# Changing an antibody against acyl carrier protein

The target is an acyl carrier protein from Bacteroidota. The antibody Fv is modelled against a site formed by helices and neighbouring loops.

Target sequence: MSQTDIYYRIRRILSFNFNVEDHGNLYTASLNNQLGLSPMELNLLLYHIEQSFNIKLKDGLETEVSSLNQLVSYVSHEVNRKNLN

Starting antibody: VH: QVQLQQSGPEDVKPGASVKISCKASGYGFNEYLSSFNWVKQSPGKGLEWLAHINVFPRSAYNPSLKSRATLTVDKSSSTVYLELRSLTSEDSSVYYCARTYMLSDDGPFDYWGQGTTVTVSS VL: DIVMTQTPSSLPVSLGDQASISCRSSQSLLDIYGNNWLEWYLQKPGQSPKLLIYKASNRYSGVPDRFSGSGSGTDFTLKISRVEAEDLGIYYCFQAVQRPLTFGAGTKLELK

All structures here, and all gains, losses and ties, are computed rather than measured. Numbering is sequential along each chain, and residues without a heavy-chain or light-chain label are the target's. Each variant is made from the incumbent, the best design so far.

## Light-chain Arg99Met

In CDR-L3, this arginine hydrogen-bonds to target Asn19 and the backbone of Ser15 and Phe16. Does the methionine variant retain, exceed or fall short of the starting design's predicted binding?

It falls far short, with no reliable pose. Methionine cannot donate those hydrogen bonds, which probably anchor the antibody.

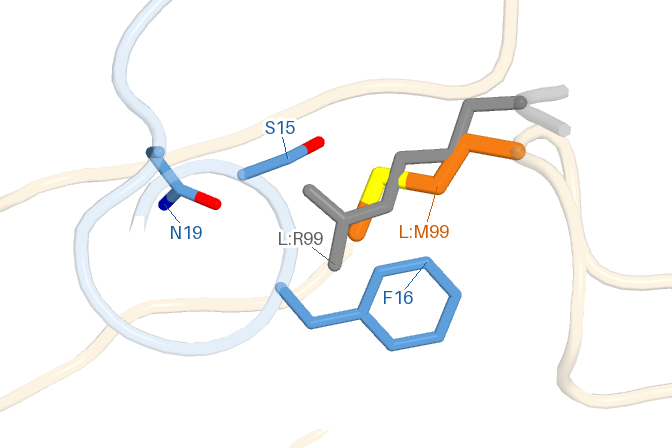
Light-chain Arg99Met, with the old side chain gray, the new one orange, and target Ser15, Phe16 and Asn19 blue. Each close-up shows one of several predicted models, with close polar atoms joined by dashes; the text counts only contacts that most of the models share.

## Heavy-chain Asn54Phe

This CDR-H2 asparagine hydrogen-bonds to the backbone of Asn17. Should phenylalanine be considered a predicted downgrade?

Yes, a large one, and the antibody's placement becomes uncertain. A nonpolar ring presumably leaves that backbone without a partner.

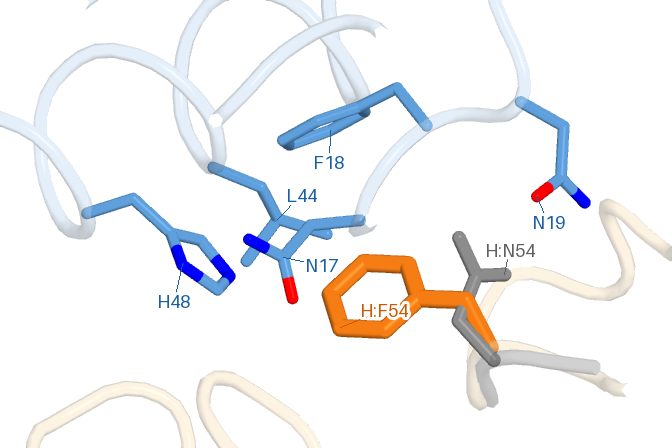
Heavy-chain Asn54Phe beside target Asn17, Phe18 and Leu44.

## Heavy-chain Leu33Gln, His52Gln and Arg58Ile

The CDR-H1 leucine touches Tyr47 and His48. In CDR-H2, the histidine hydrogen-bonds to Asn19, while the arginine touches Phe18, hydrogen-bonds to Asn19 and Gly36, and forms a salt bridge with Glu41. Is the effect on predicted affinity positive, negative or null?

Strongly negative, with no dependable pose. The missing charge may matter, but the three changes cannot be separated.

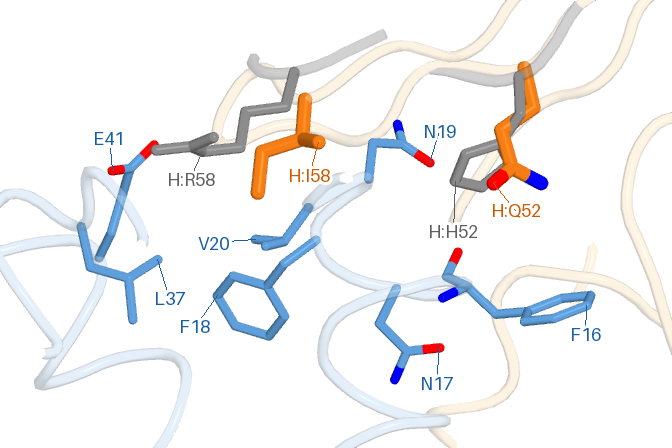
Heavy-chain Arg58Ile and His52Gln, overlaid on the incumbent's pose near target Asn19 and Glu41.

## Heavy-chain Asn54Trp, light-chain Ala96Ile and Leu101Ile

The asparagine bonds to Asn17. In CDR-L3, the alanine's backbone bonds to Arg12 and the leucine rests against Phe16. Does this variant match, exceed or trail the incumbent's predicted binding?

It trails. Tryptophan touches Phe18, Glu41 and Leu44 but forfeits the Asn17 bond. The Arg12 bond survives, while light-chain Ile101 loses Phe16. The added packing apparently cannot repay these losses.

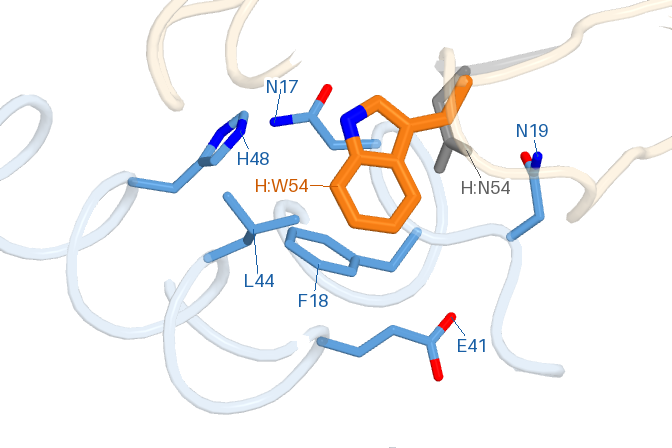
Heavy-chain Asn54Trp among target Asn17, Phe18, Glu41 and Leu44.

## Heavy-chain Arg58Leu and light-chain Trp37Glu

The arginine pairs with Glu41, and the CDR-L1 tryptophan lies against Arg12. Is replacing both expected to be a downgrade?

Yes, a severe one, leaving no convincing pose. Glutamate could in principle attract Arg12, but losing both a salt bridge and an aromatic surface probably costs more.

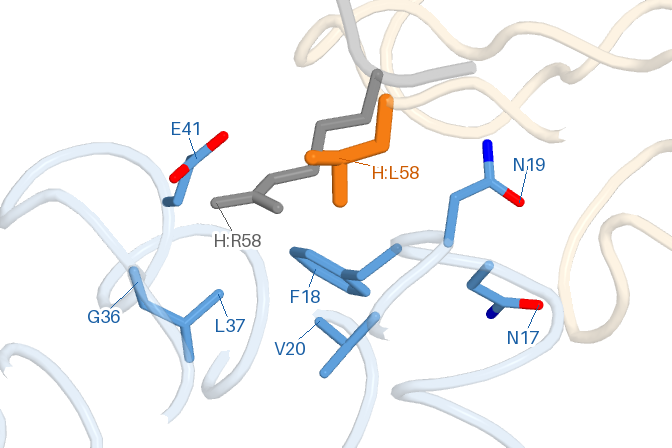
Heavy-chain Arg58Leu, overlaid on the incumbent's pose near target Gly36 and Glu41.

## Heavy-chain Glu31Ile

This CDR-H1 glutamate makes no lasting target contact. Is isoleucine's effect on computed affinity positive, negative or null?

Positive, and this variant becomes the incumbent. Isoleucine makes no lasting contact either. Heavy-chain Phe56 gains Glu41 as a neighbour and heavy-chain Tyr32 loses Leu44, but these shifts do not clearly explain the gain.

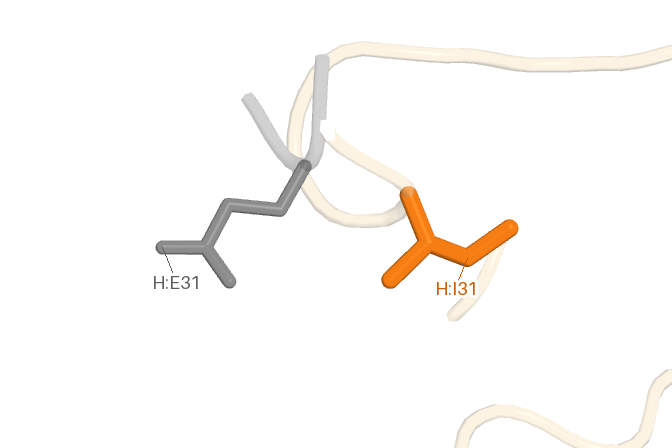
Heavy-chain Glu31Ile, with no target residue near enough to draw.

## Heavy-chain His52Tyr

The histidine hydrogen-bonds to Asn19. With tyrosine, does modelled binding equal, exceed or fall short of the incumbent's?

It falls far short, and no trustworthy pose emerges. Tyrosine can hydrogen-bond too, but its longer reach probably misplaces the polar group.

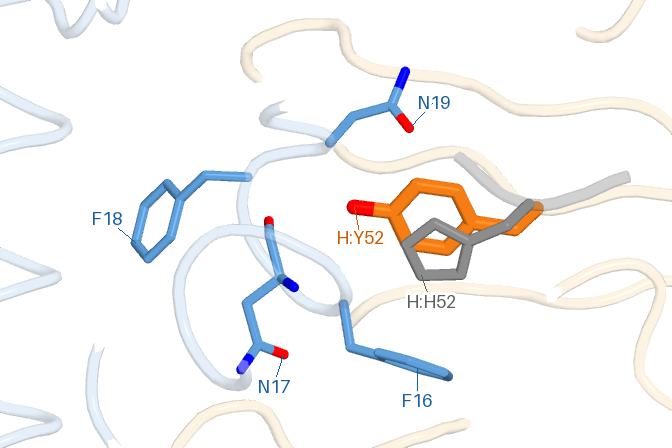
Heavy-chain His52Tyr beside target Phe16 through Asn19.

## Heavy-chain Arg58Asp, light-chain Ile32Val and Tyr33Glu

The arginine pairs with Glu41. In CDR-L1, the isoleucine touches Tyr8, while the tyrosine touches Asp5, Tyr8 and Arg9 and bonds to their helix's backbone. Do the predictions make this a downgrade?

Yes, a large one. Valine keeps Tyr8 and glutamate forms a salt bridge with Arg9, but aspartate sits near the like-charged Glu41, and heavy-chain His52 loses its Asn19 bond. Repulsion is a plausible cause, though not isolated here.

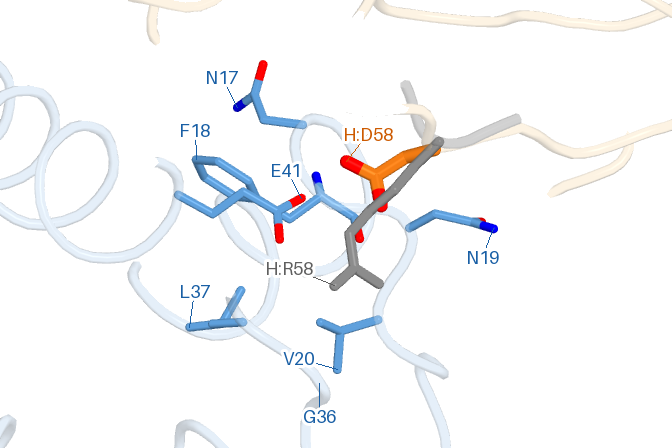
Heavy-chain Arg58Asp near target Phe18, Asn19 and Glu41.

## Heavy-chain Met102Ile

This CDR-H3 methionine nestles against Asn17, Phe18 and Leu44, its backbone bonding to Asn17 and His48. Is isoleucine's effect on predicted affinity positive, negative or null?

Negative. The backbone bonds remain, but the Phe18 and Leu44 contacts disappear. The shorter, branched side chain apparently cannot reach that hydrophobic pair.

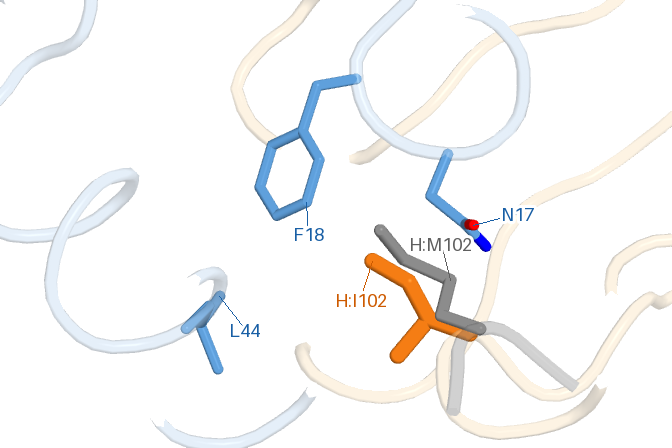
Heavy-chain Met102Ile with target Asn17, Phe18 and Leu44.

## Heavy-chain Asn54Thr and Met102His, light-chain Tyr33Asn

The asparagine bonds to Asn17, the methionine reaches Phe18 and Leu44, and the tyrosine covers Asp5, Tyr8 and Arg9. Does this variant retain, exceed or fall short of the incumbent's computed binding?

It falls far short. Threonine only grazes Asn17, histidine contacts Asn17 and His48 but misses the hydrophobic pair, and the new asparagine holds only Asp5. Each loss may contribute.

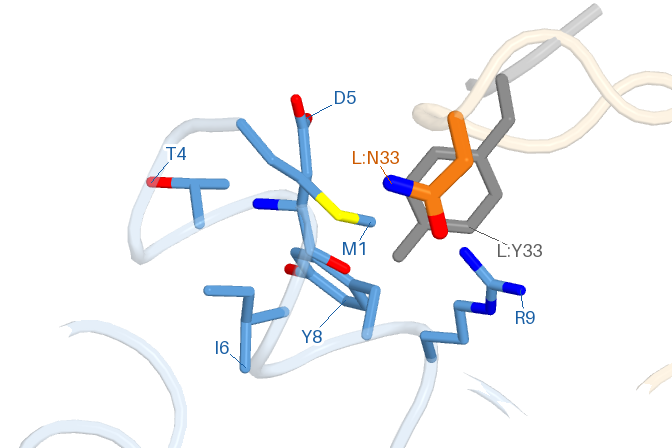
Light-chain Tyr33Asn near target Asp5, Tyr8 and Arg9.

## Light-chain Tyr33His

Besides covering those three residues, the tyrosine hydrogen-bonds to the backbone of Asp5 and Arg9. Should histidine count as a predicted downgrade?

No, it is essentially a lateral move, and the incumbent stays. Histidine keeps the Asp5 bond and lies against Asp5 and Arg9, suggesting that tyrosine's other contacts are dispensable.

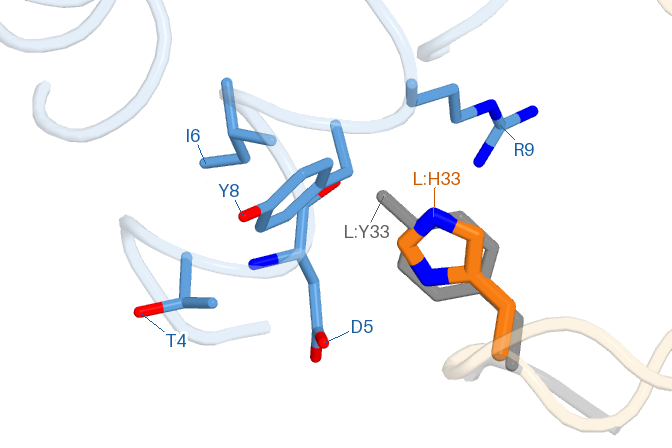
Light-chain Tyr33His beside target Asp5, Tyr8 and Arg9.

## Heavy-chain Leu103Ala

This CDR-H3 leucine rests on Tyr47, His48 and Gln51. Is alanine's effect on modelled affinity positive, negative or null?

Negative. Alanine still touches Tyr47 and Gln51 but exchanges packing against His48 for a backbone hydrogen bond. It probably buries too little of this helix.

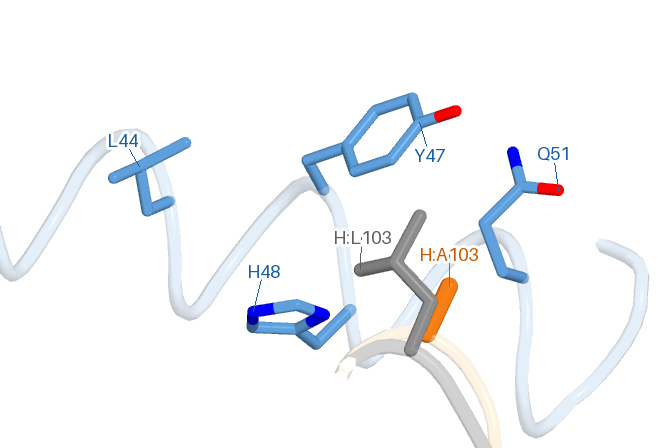
Heavy-chain Leu103Ala near target Tyr47, His48 and Gln51.

## Heavy-chain Ala60Val, light-chain Trp37Tyr and Ala96Val

The heavy-chain alanine, in CDR-H2, just brushes Asn19. The tryptophan lies against Arg12, to which the light-chain alanine's backbone bonds. Does this variant match, exceed or trail the incumbent's predicted binding?

It exceeds it, and all three changes are kept. Heavy-chain Val60 now sits against Asn19, and both Arg12 interactions persist. A snugger fit may help, but no single change can take the credit.

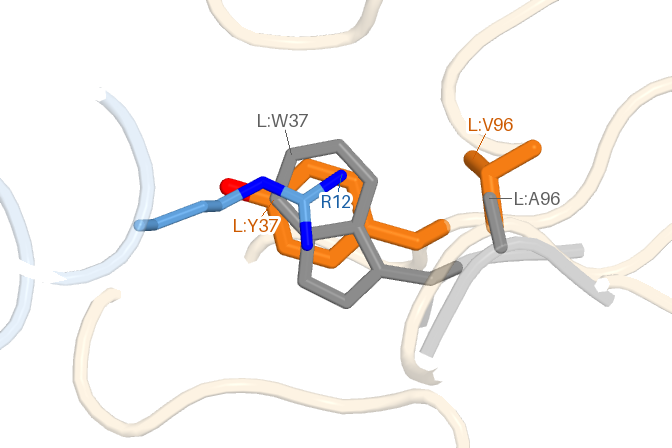
Light-chain Ala96Val and Trp37Tyr with target Arg12.

## Heavy-chain Gly107Asn and light-chain Tyr33Glu

The CDR-H3 glycine has no stable target contact. The tyrosine now touches Met1, Asp5 and Arg9 and bonds to Asp5's backbone. Is this pair of changes a computed downgrade?

No, an upgrade, and both carry forward. Glutamate touches Asp5 and takes over the Arg9 salt bridge from heavy-chain Asp105. Asparagine finds no steady target partner, though heavy-chain Leu103 gains a Leu44 contact and a backbone bond to His48. Either the charge pairing or the loop adjustment could be responsible.

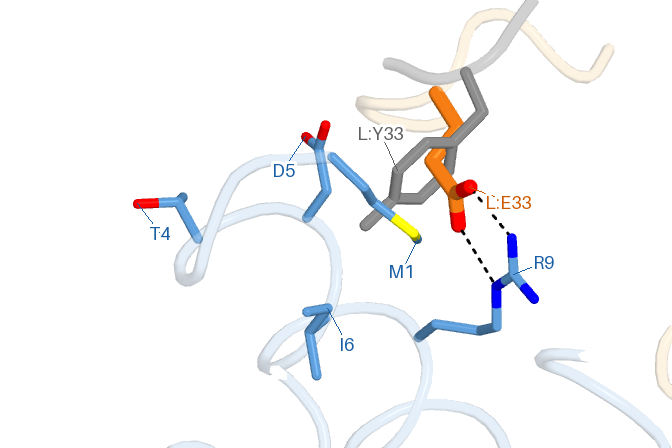
Light-chain Tyr33Glu near target Met1, Asp5 and Arg9.

## Heavy-chain Arg58Ala and Leu103Ser, light-chain Gln98Tyr

The arginine engages Asn19, Gly36 and Glu41, the leucine covers Leu44, Tyr47 and His48, and the CDR-L3 glutamine skims Phe16. Is the effect on expected affinity positive, negative or null?

Strongly negative, with no credible pose. Removing a salt bridge and hydrophobic bulk together is the likely cost, while tyrosine's part is unknown.

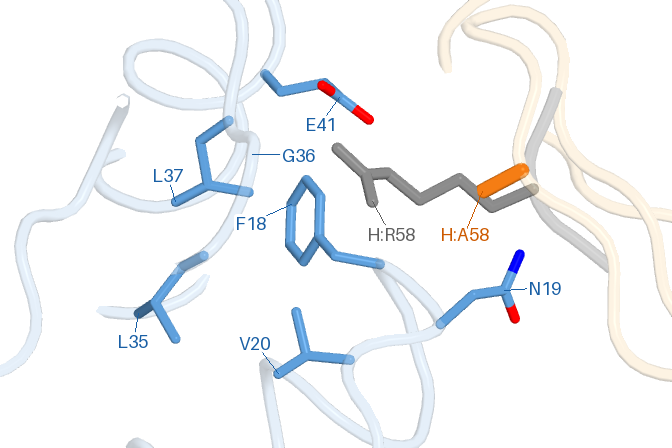
Heavy-chain Arg58Ala with target Asn19, Gly36 and Glu41.

## Heavy-chain Arg58Lys and Ser104Gly

The arginine hydrogen-bonds to Asn19 and Gly36 and pairs with Glu41. The CDR-H3 serine's backbone bonds to Asn17. Does this variant retain, exceed or fall short of the incumbent's predicted binding?

It roughly retains it, and the incumbent stands. Lysine and glycine preserve all those bonds, although heavy-chain Met102 and Leu103 lose Leu44. A long, positive side chain seems to be what matters opposite Glu41.

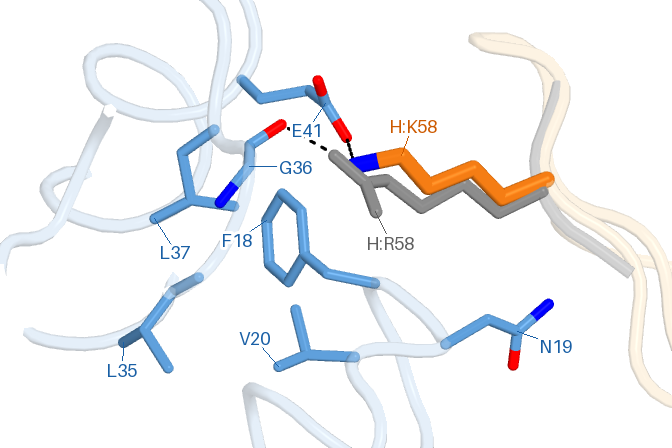
Heavy-chain Arg58Lys beside target Asn19, Gly36 and Glu41.

## What the target wants

The best design combines heavy-chain Glu31Ile, Ala60Val and Gly107Asn with light-chain Tyr33Glu, Trp37Tyr and Ala96Val. It is predicted to be far better than the start, with a confidently modelled interface.

Final antibody: VH: QVQLQQSGPEDVKPGASVKISCKASGYGFNIYLSSFNWVKQSPGKGLEWLAHINVFPRSVYNPSLKSRATLTVDKSSSTVYLELRSLTSEDSSVYYCARTYMLSDDNPFDYWGQGTTVTVSS VL: DIVMTQTPSSLPVSLGDQASISCRSSQSLLDIEGNNYLEWYLQKPGQSPKLLIYKASNRYSGVPDRFSGSGSGTDFTLKISRVEAEDLGIYYCFQVVQRPLTFGAGTKLELK

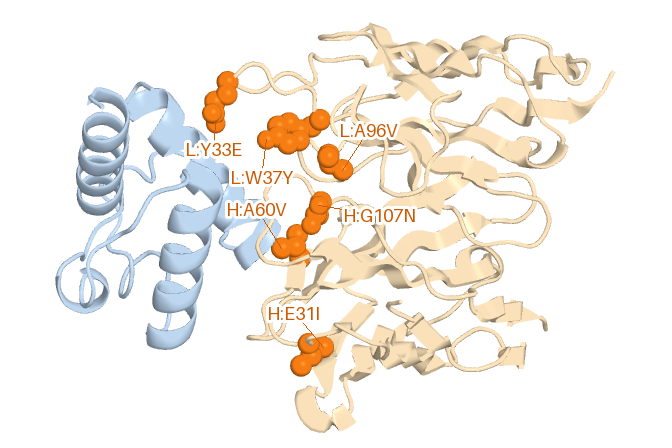
The final complex, with the target pale blue, the antibody pale orange and the changed side chains as orange spheres.

The predictions favor well-placed hydrogen-bond partners for target Ser15 through Asn19, supplied by heavy-chain His52 and Asn54 and light-chain Arg99. They also favor arginine or lysine at heavy-chain 58, facing Glu41. The patch around Phe18, Leu44 and Tyr47 suits sizeable hydrophobic side chains: heavy-chain Met102 and Leu103, alongside the untested heavy-chain Phe56.

There is more latitude near Arg9, where light-chain 33 accepts tyrosine, histidine or glutamate, and near Arg12, where light-chain 37 accepts tryptophan or tyrosine. Isoleucine is favored over glutamate at heavy-chain 31, outside the contact surface. The predictions argue against trading the central hydrogen bonds for bulk, shortening the hydrophobic CDR-H3 side chains, and, on evidence from combined changes only, making heavy-chain 58 neutral or acidic.